Engineer: The target is bacterial translation initiation factor IF-3.

Target sequence: MKYISNRRNQGDLVNDRIRFKEVLVIGPEGEQLGILTRDEALTRAESYELDLLCVSPNANPPVCKILDYGRYRYEQQKRAREAKKRQHVTQVKSLRLSPVIEEHDFNTKLRHARKWLESGHKVKVDMRFRGRMMTRVEVGRKTMDQFIEDTKDLGSAENRPKLEGNTMSVTISPVKK

Starting minibinder sequence: HEEGLTPEELIARLRRLKRDERLIENIIRGGGLDDEIAELVREFLRSVRRQIREVKRRLRRFQ

Analyst: All structures and binding effects here come from computed models of the complex, not from measurements.

Engineer: What do D20F and L23M do to the starting binder?

Analyst: They are predicted to weaken binding greatly. In the binder's first helix, D20 and L23 both rest against target I35, and L23 also meets target P61. The mutant has no reliable placement on the target, so neither mutation can be singled out. The starting design remains the reference.

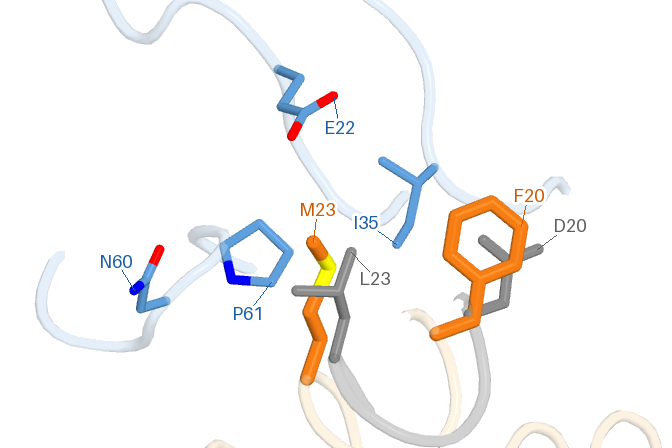
D20F and L23M near target E22, I35, N60 and P61, with old side chains gray, new ones orange and target residues blue. The close-ups each come from a single predicted structure, whose polar contacts are dashed; only those that persist from model to model count as bonds in the text.

Engineer: What about L40I and F44T, in the second helix?

Analyst: Predicted binding is far weaker. Binder L40 normally covers target I26, while F44 lies across target L24, Q32 and G34. No dependable binding mode emerges for the mutant. Both replacements branch close to the backbone, which may fit this surface poorly and strain the helix.

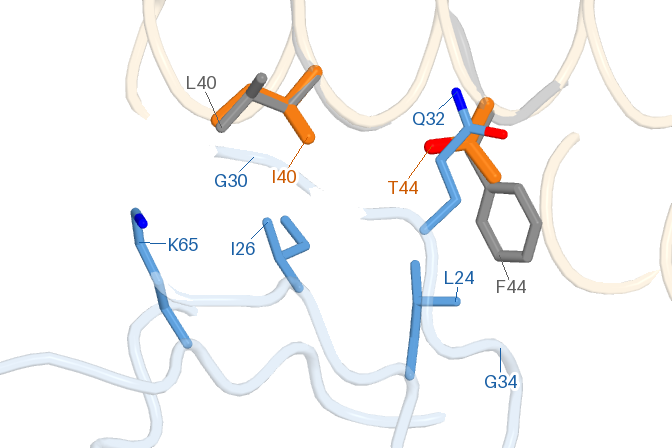
L40I and F44T overlaid on the reference pose, with target L24, I26, G30, Q32, G34 and K65.

Engineer: How does H1S with D20Q fare?

Analyst: It is predicted to be tolerated, with essentially no change, and is not carried forward. Binder position 1, in a loop, makes no lasting target contact as either residue. Q20 only grazes target I35, where D20 sits more closely, suggesting that this close fit is dispensable.

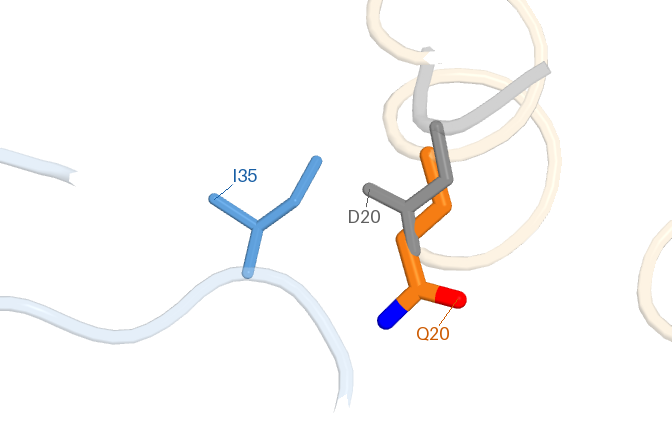
D20Q beside target I35.

Engineer: And L33M with F44V?

Analyst: That pair is expected to reduce affinity. In the binder's loop, L33 brushes target S56 and V63, whereas M33 settles against S56. Binder V41 also gains contact with target V63. However, V44 keeps only target Q32, losing L24 and G34, and that lost coverage plausibly outweighs the gains.

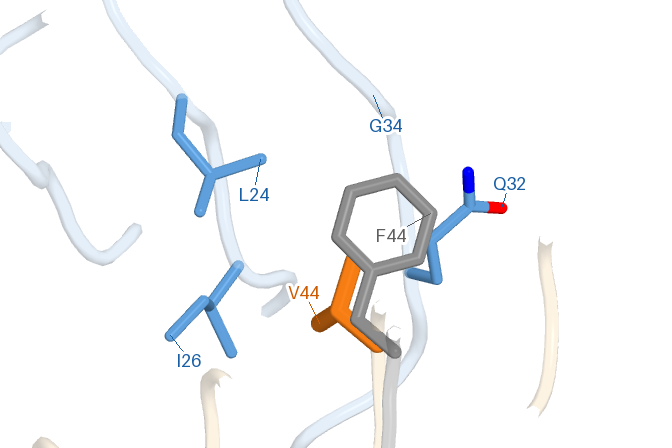
F44V with target L24, I26, Q32 and G34.

Engineer: What happens with D20Y and E43A?

Analyst: They are predicted to be very damaging. In the reference, binder D20 meets target I35 and binder E43 makes a backbone hydrogen bond to target Q32. The mutant's position is uncertain. Together with the D20F mutant, this hints that an aromatic ring is too bulky at position 20, although each has a second mutation.

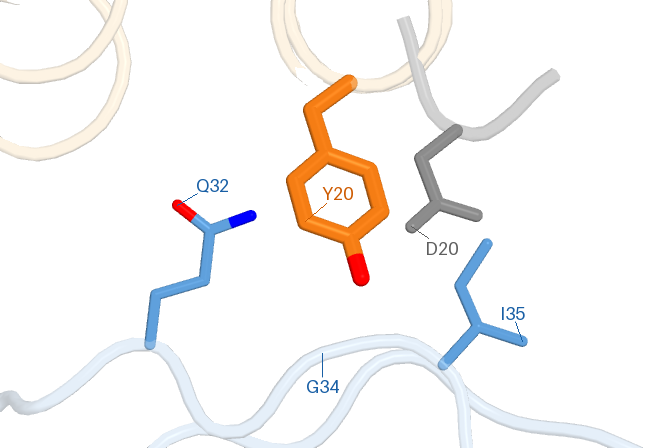
D20Y near target Q32, G34 and I35.

Engineer: What do L40K and V41R do?

Analyst: They are expected to hurt badly. Binder L40 and V41 cover target I26 and L24, respectively, and the mutant finds no convincing fit. A likely reason is that long, charged side chains are costly to bury against hydrophobic strand residues.

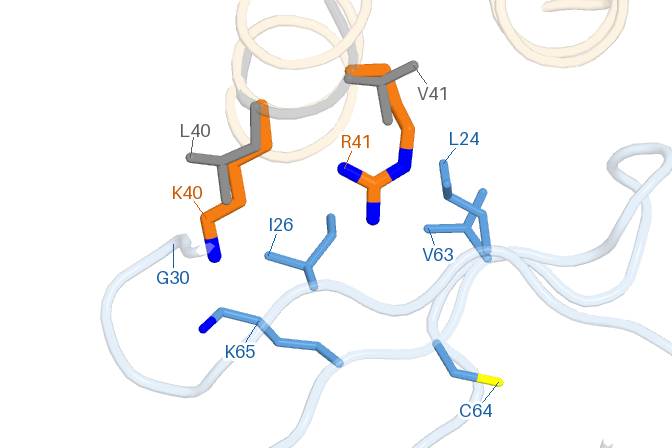
L40K and V41R overlaid on the reference pose, with target L24, I26, G30, V63, C64 and K65.

Engineer: What about D20A with F44V?

Analyst: That combination is predicted to weaken binding severely. In the reference, binder D20 rests on target I35 and F44 covers target L24, Q32 and G34, but the mutant's placement is too uncertain to assign new contacts. Shrinking a side chain on each helix may remove too much contact surface. F44V accompanies a smaller loss when paired with L33M, so the partner mutation seems to matter too.

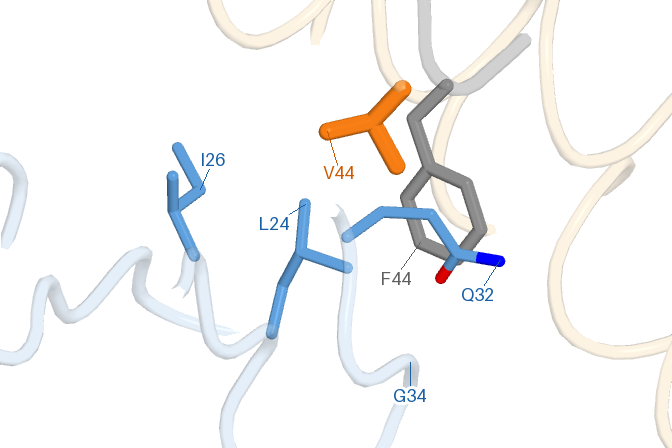
F44V near target L24, I26, Q32 and G34.

Engineer: How about I27L and E43S?

Analyst: Predicted binding is weaker. Binder I27, in the first helix, sits among target L24, A59, P61 and V63. Leucine has the same size but branches differently, and it loses target L24. S43 also loses the backbone hydrogen bond to target Q32, so either mutation could be responsible.

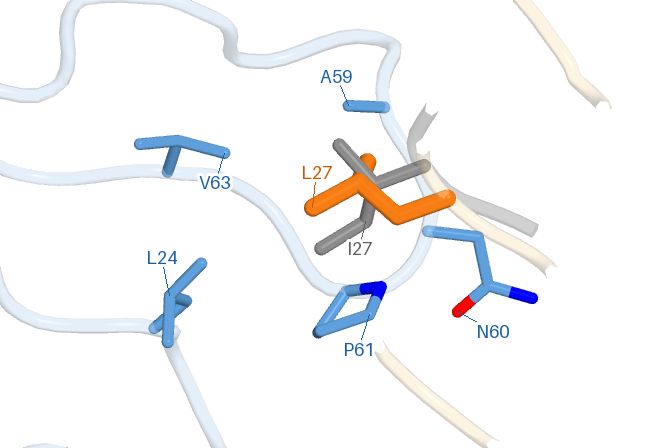
I27L among target L24, A59, N60, P61 and V63.

Engineer: And D20Q with S47T?

Analyst: This mutant is predicted to strengthen binding and becomes the reference, carrying both mutations forward. In the second helix, T47 keeps serine's hydrogen bond to target Q32 and also nestles against that residue, plausibly through its extra methyl group. Q20 only skims target I35. Since D20Q makes no evident difference alongside H1S, S47T is the likelier contributor.

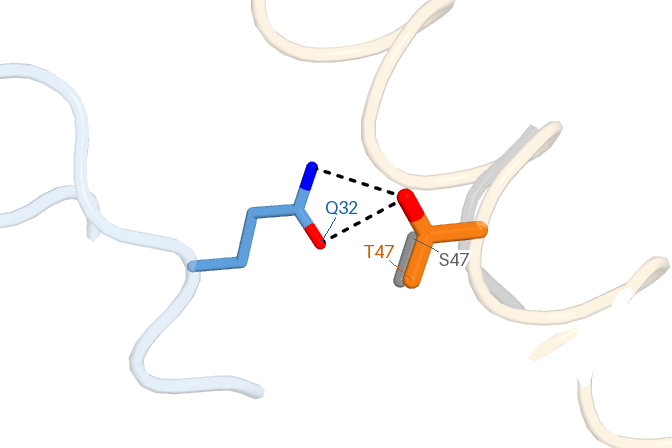
S47T beside target Q32.

Engineer: What do L23M and F44L do on that background?

Analyst: They are expected to reduce affinity sharply. Binder L23 contacts target I35 and P61, and F44 spans target L24, Q32 and G34. The mutant cannot be placed reliably, so the cause is unclear, but keeping both positions hydrophobic is apparently not enough.

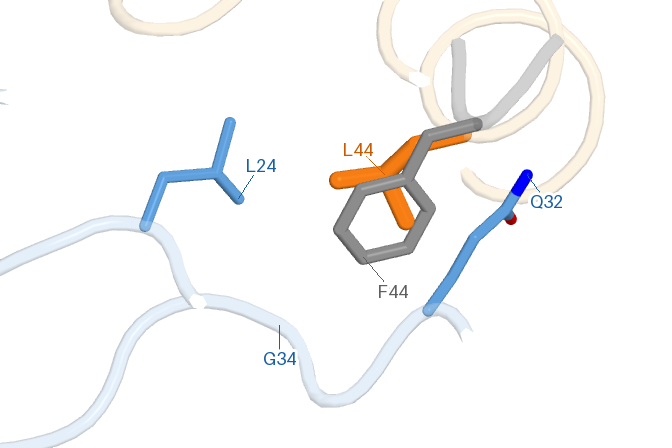
F44L with target L24, Q32 and G34.

Engineer: What about L40M and F44Y?

Analyst: They are predicted to weaken binding. M40 still covers target I26. Y44 retains phenylalanine's contacts with target L24, Q32 and G34 and adds a hydrogen bond to the G34 backbone. The contacts do not explain the loss, and an added hydrogen bond evidently guarantees nothing.

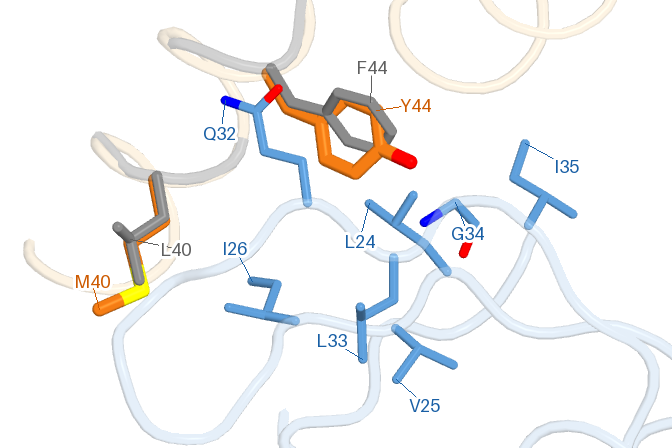
L40M and F44Y with target L24, V25, I26, Q32, L33, G34 and I35.

Engineer: How does R19H with I37Y turn out?

Analyst: It is expected to hurt. In the first helix, R19 forms a salt bridge with target E22, whereas the shorter, mostly neutral histidine makes no persistent contact. In the second helix, Y37 keeps isoleucine's contact with target V55 and adds K65, and binder L33 settles against target V63. Losing the charge pair may cost more than those gains return.

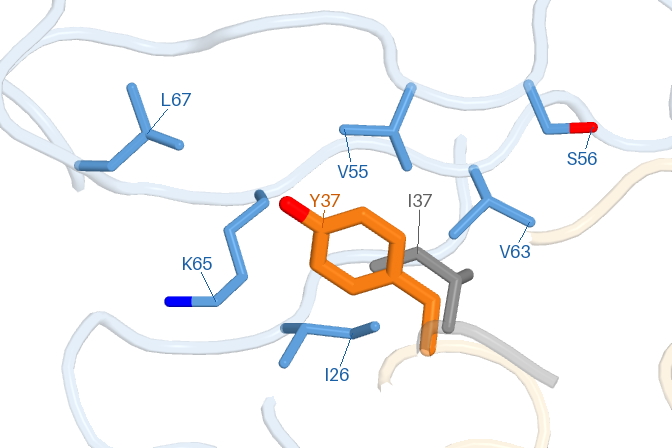
I37Y near target I26, V55, S56, V63, K65 and L67.

Engineer: And E43A with F44I?

Analyst: Predicted binding is much weaker. Binder E43 only grazes target Q32 in this reference, while F44 covers target L24, Q32 and G34. That makes F44I the stronger suspect, but the modelled complex is too uncertain to show what either new residue does.

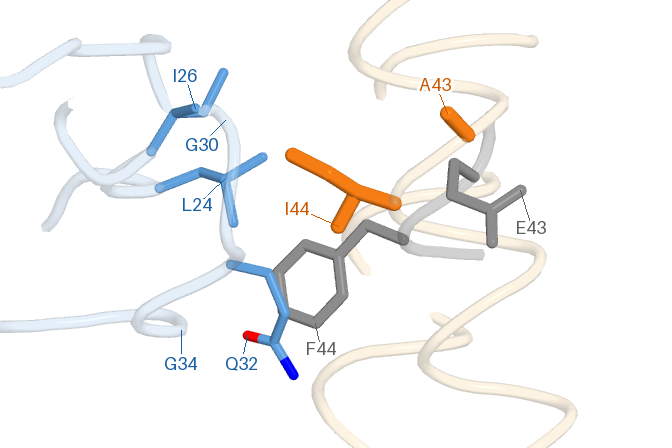
E43A and F44I with target L24, I26, G30, Q32 and G34.

Engineer: What about E43L and F44L?

Analyst: They are predicted to be severely damaging. Again, no trustworthy arrangement replaces the contacts with target L24, Q32 and G34. Both mutants containing F44L fare poorly, which suggests that a branched aliphatic side chain substitutes badly for the flat ring.

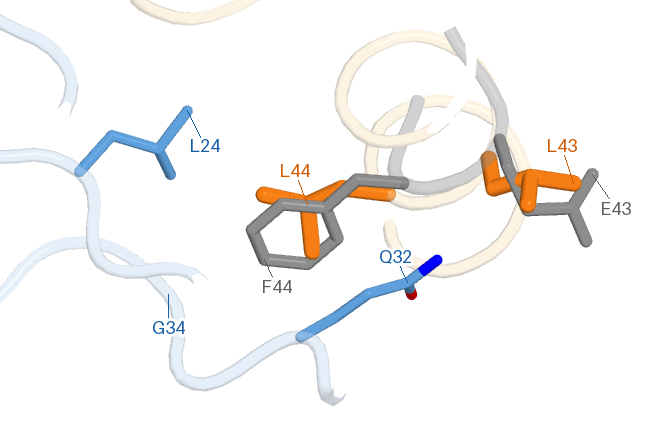
E43L and F44L near target L24, Q32 and G34.

Engineer: And E43A with F44Q?

Analyst: This pair is expected to enhance affinity, and the mutant becomes the reference. Q44 still lies against target L24 and Q32, and it hydrogen-bonds to the backbone of target V25 and G34. Its amide can both donate and accept hydrogen bonds, which may suit exposed strand backbone.

Where E43 only brushes target Q32, A43 bonds to it through its own backbone. Binder I24, I37 and V41 gain contacts with target L24, I26 and V63, respectively, although T47 loses its snug fit against target Q32. E43A also occurs in two poorly faring mutants, so glutamine looks important, but its effect is not tested alone.

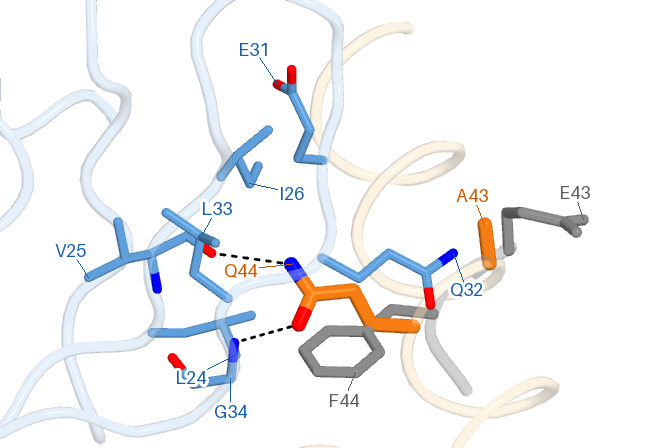
E43A and F44Q with target L24, V25, I26, E31, Q32, L33 and G34.

Engineer: What do I27V and V41M do from there?

Analyst: They are predicted to weaken binding drastically. Binder I27 and V41 converge from different helices on target L24 and V63, with I27 also reaching P61. The mutant has no well-defined binding mode. Shortening one side chain while lengthening the other may disrupt a closely fitted hydrophobic cluster.

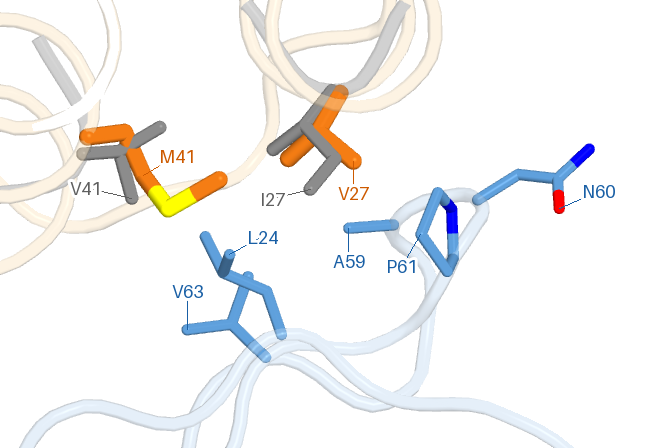
I27V and V41M overlaid on the reference pose, with target L24, A59, N60, P61 and V63.

Engineer: How about H1S and V48T?

Analyst: They are predicted to be advantageous, and both join the reference. Neither position 1 nor position 48, in the second helix, holds a stable target contact before or after. Elsewhere, binder Q20 now rests against target I35 and hydrogen-bonds to its backbone. The effect seems indirect, and the contacts do not reveal how either mutation produces it.

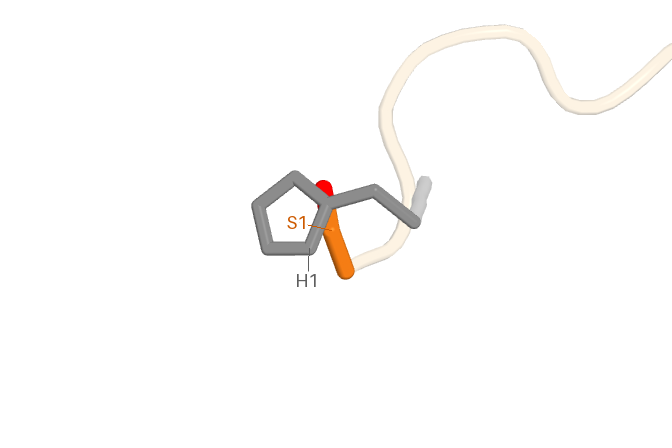
H1S, with no target residue near enough to be drawn.

Engineer: What happens with Q44M and T47Q?

Analyst: Expected affinity falls steeply. M44 keeps contact with target L24 and Q32 but loses glutamine's hydrogen bonds to the V25 and G34 backbone. Q47 touches target Q32 without threonine's hydrogen bond, and binder V41 loses target V63. Methionine is close to glutamine in size, so the missing polar bonds are a plausible cause, though both positions may contribute.

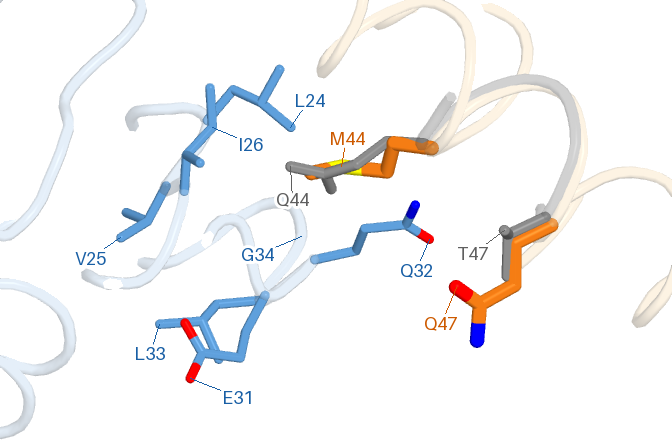
Q44M and T47Q with target L24, V25, I26, E31, Q32, L33 and G34.

Engineer: And R19K with Q44H?

Analyst: Predicted binding is far weaker. K19 preserves the salt bridge with target E22. H44 keeps target L24, Q32 and the bond to the G34 backbone but loses the bond to V25, and binder I37 loses target I26. The rigid ring may be unable to bridge the strands as glutamine does, although a cost from R19K cannot be excluded.

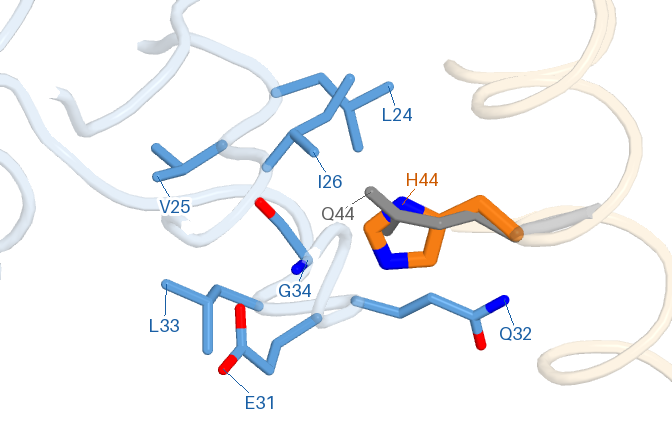
Q44H with target L24, V25, I26, E31, Q32, L33 and G34.

Engineer: Which design comes out best overall?

Analyst: The one carrying H1S, D20Q, E43A, F44Q, S47T and V48T. Its predicted binding is far stronger than the starting design's, and its interface is modelled with confidence.

Final sequence: SEEGLTPEELIARLRRLKRQERLIENIIRGGGLDDEIAELVRAQLRTTRRQIREVKRRLRRFQ

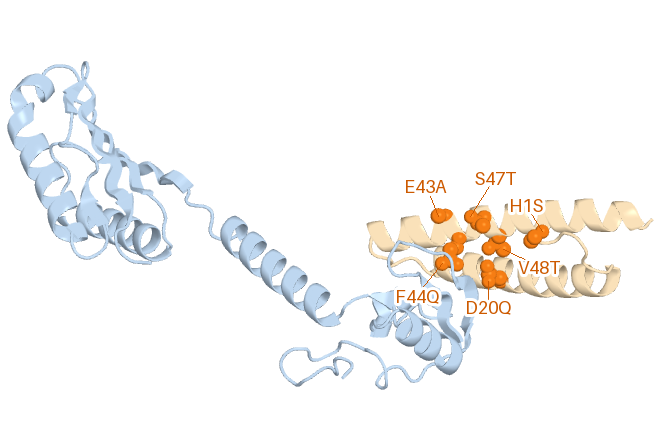
The final complex, with the target pale blue, the binder pale orange and side chains that differ from the start as orange spheres.

Engineer: What does this target want from a binder?

Analyst: The predictions favor a closely fitted hydrophobic patch bordered by specific polar contacts. Binder I24, I27 and V41 gather around target L24, with I27 and V41 also covering V63. Binder L23 meets target I35 and P61, L40 covers target I26, and I37 spans target I26 and V55.

At binder position 44 they favor glutamine, which bonds to the backbone of both target V25 and G34, where tyrosine and histidine bond only to G34. Binder T47 and the A43 backbone hold target Q32. On the first helix, Q20 and N26 bond to the backbone of target I35 and N60, respectively, and a positive residue at 19 pairs with target E22.

Because the mutations come in pairs, individual blame is tentative. Still, the predictions argue against aromatic rings at binder position 20, charges at 40 and 41, reshaping L23 or I27, and giving up the salt bridge at 19. The most consistent warning is against branched or purely aliphatic side chains at 44.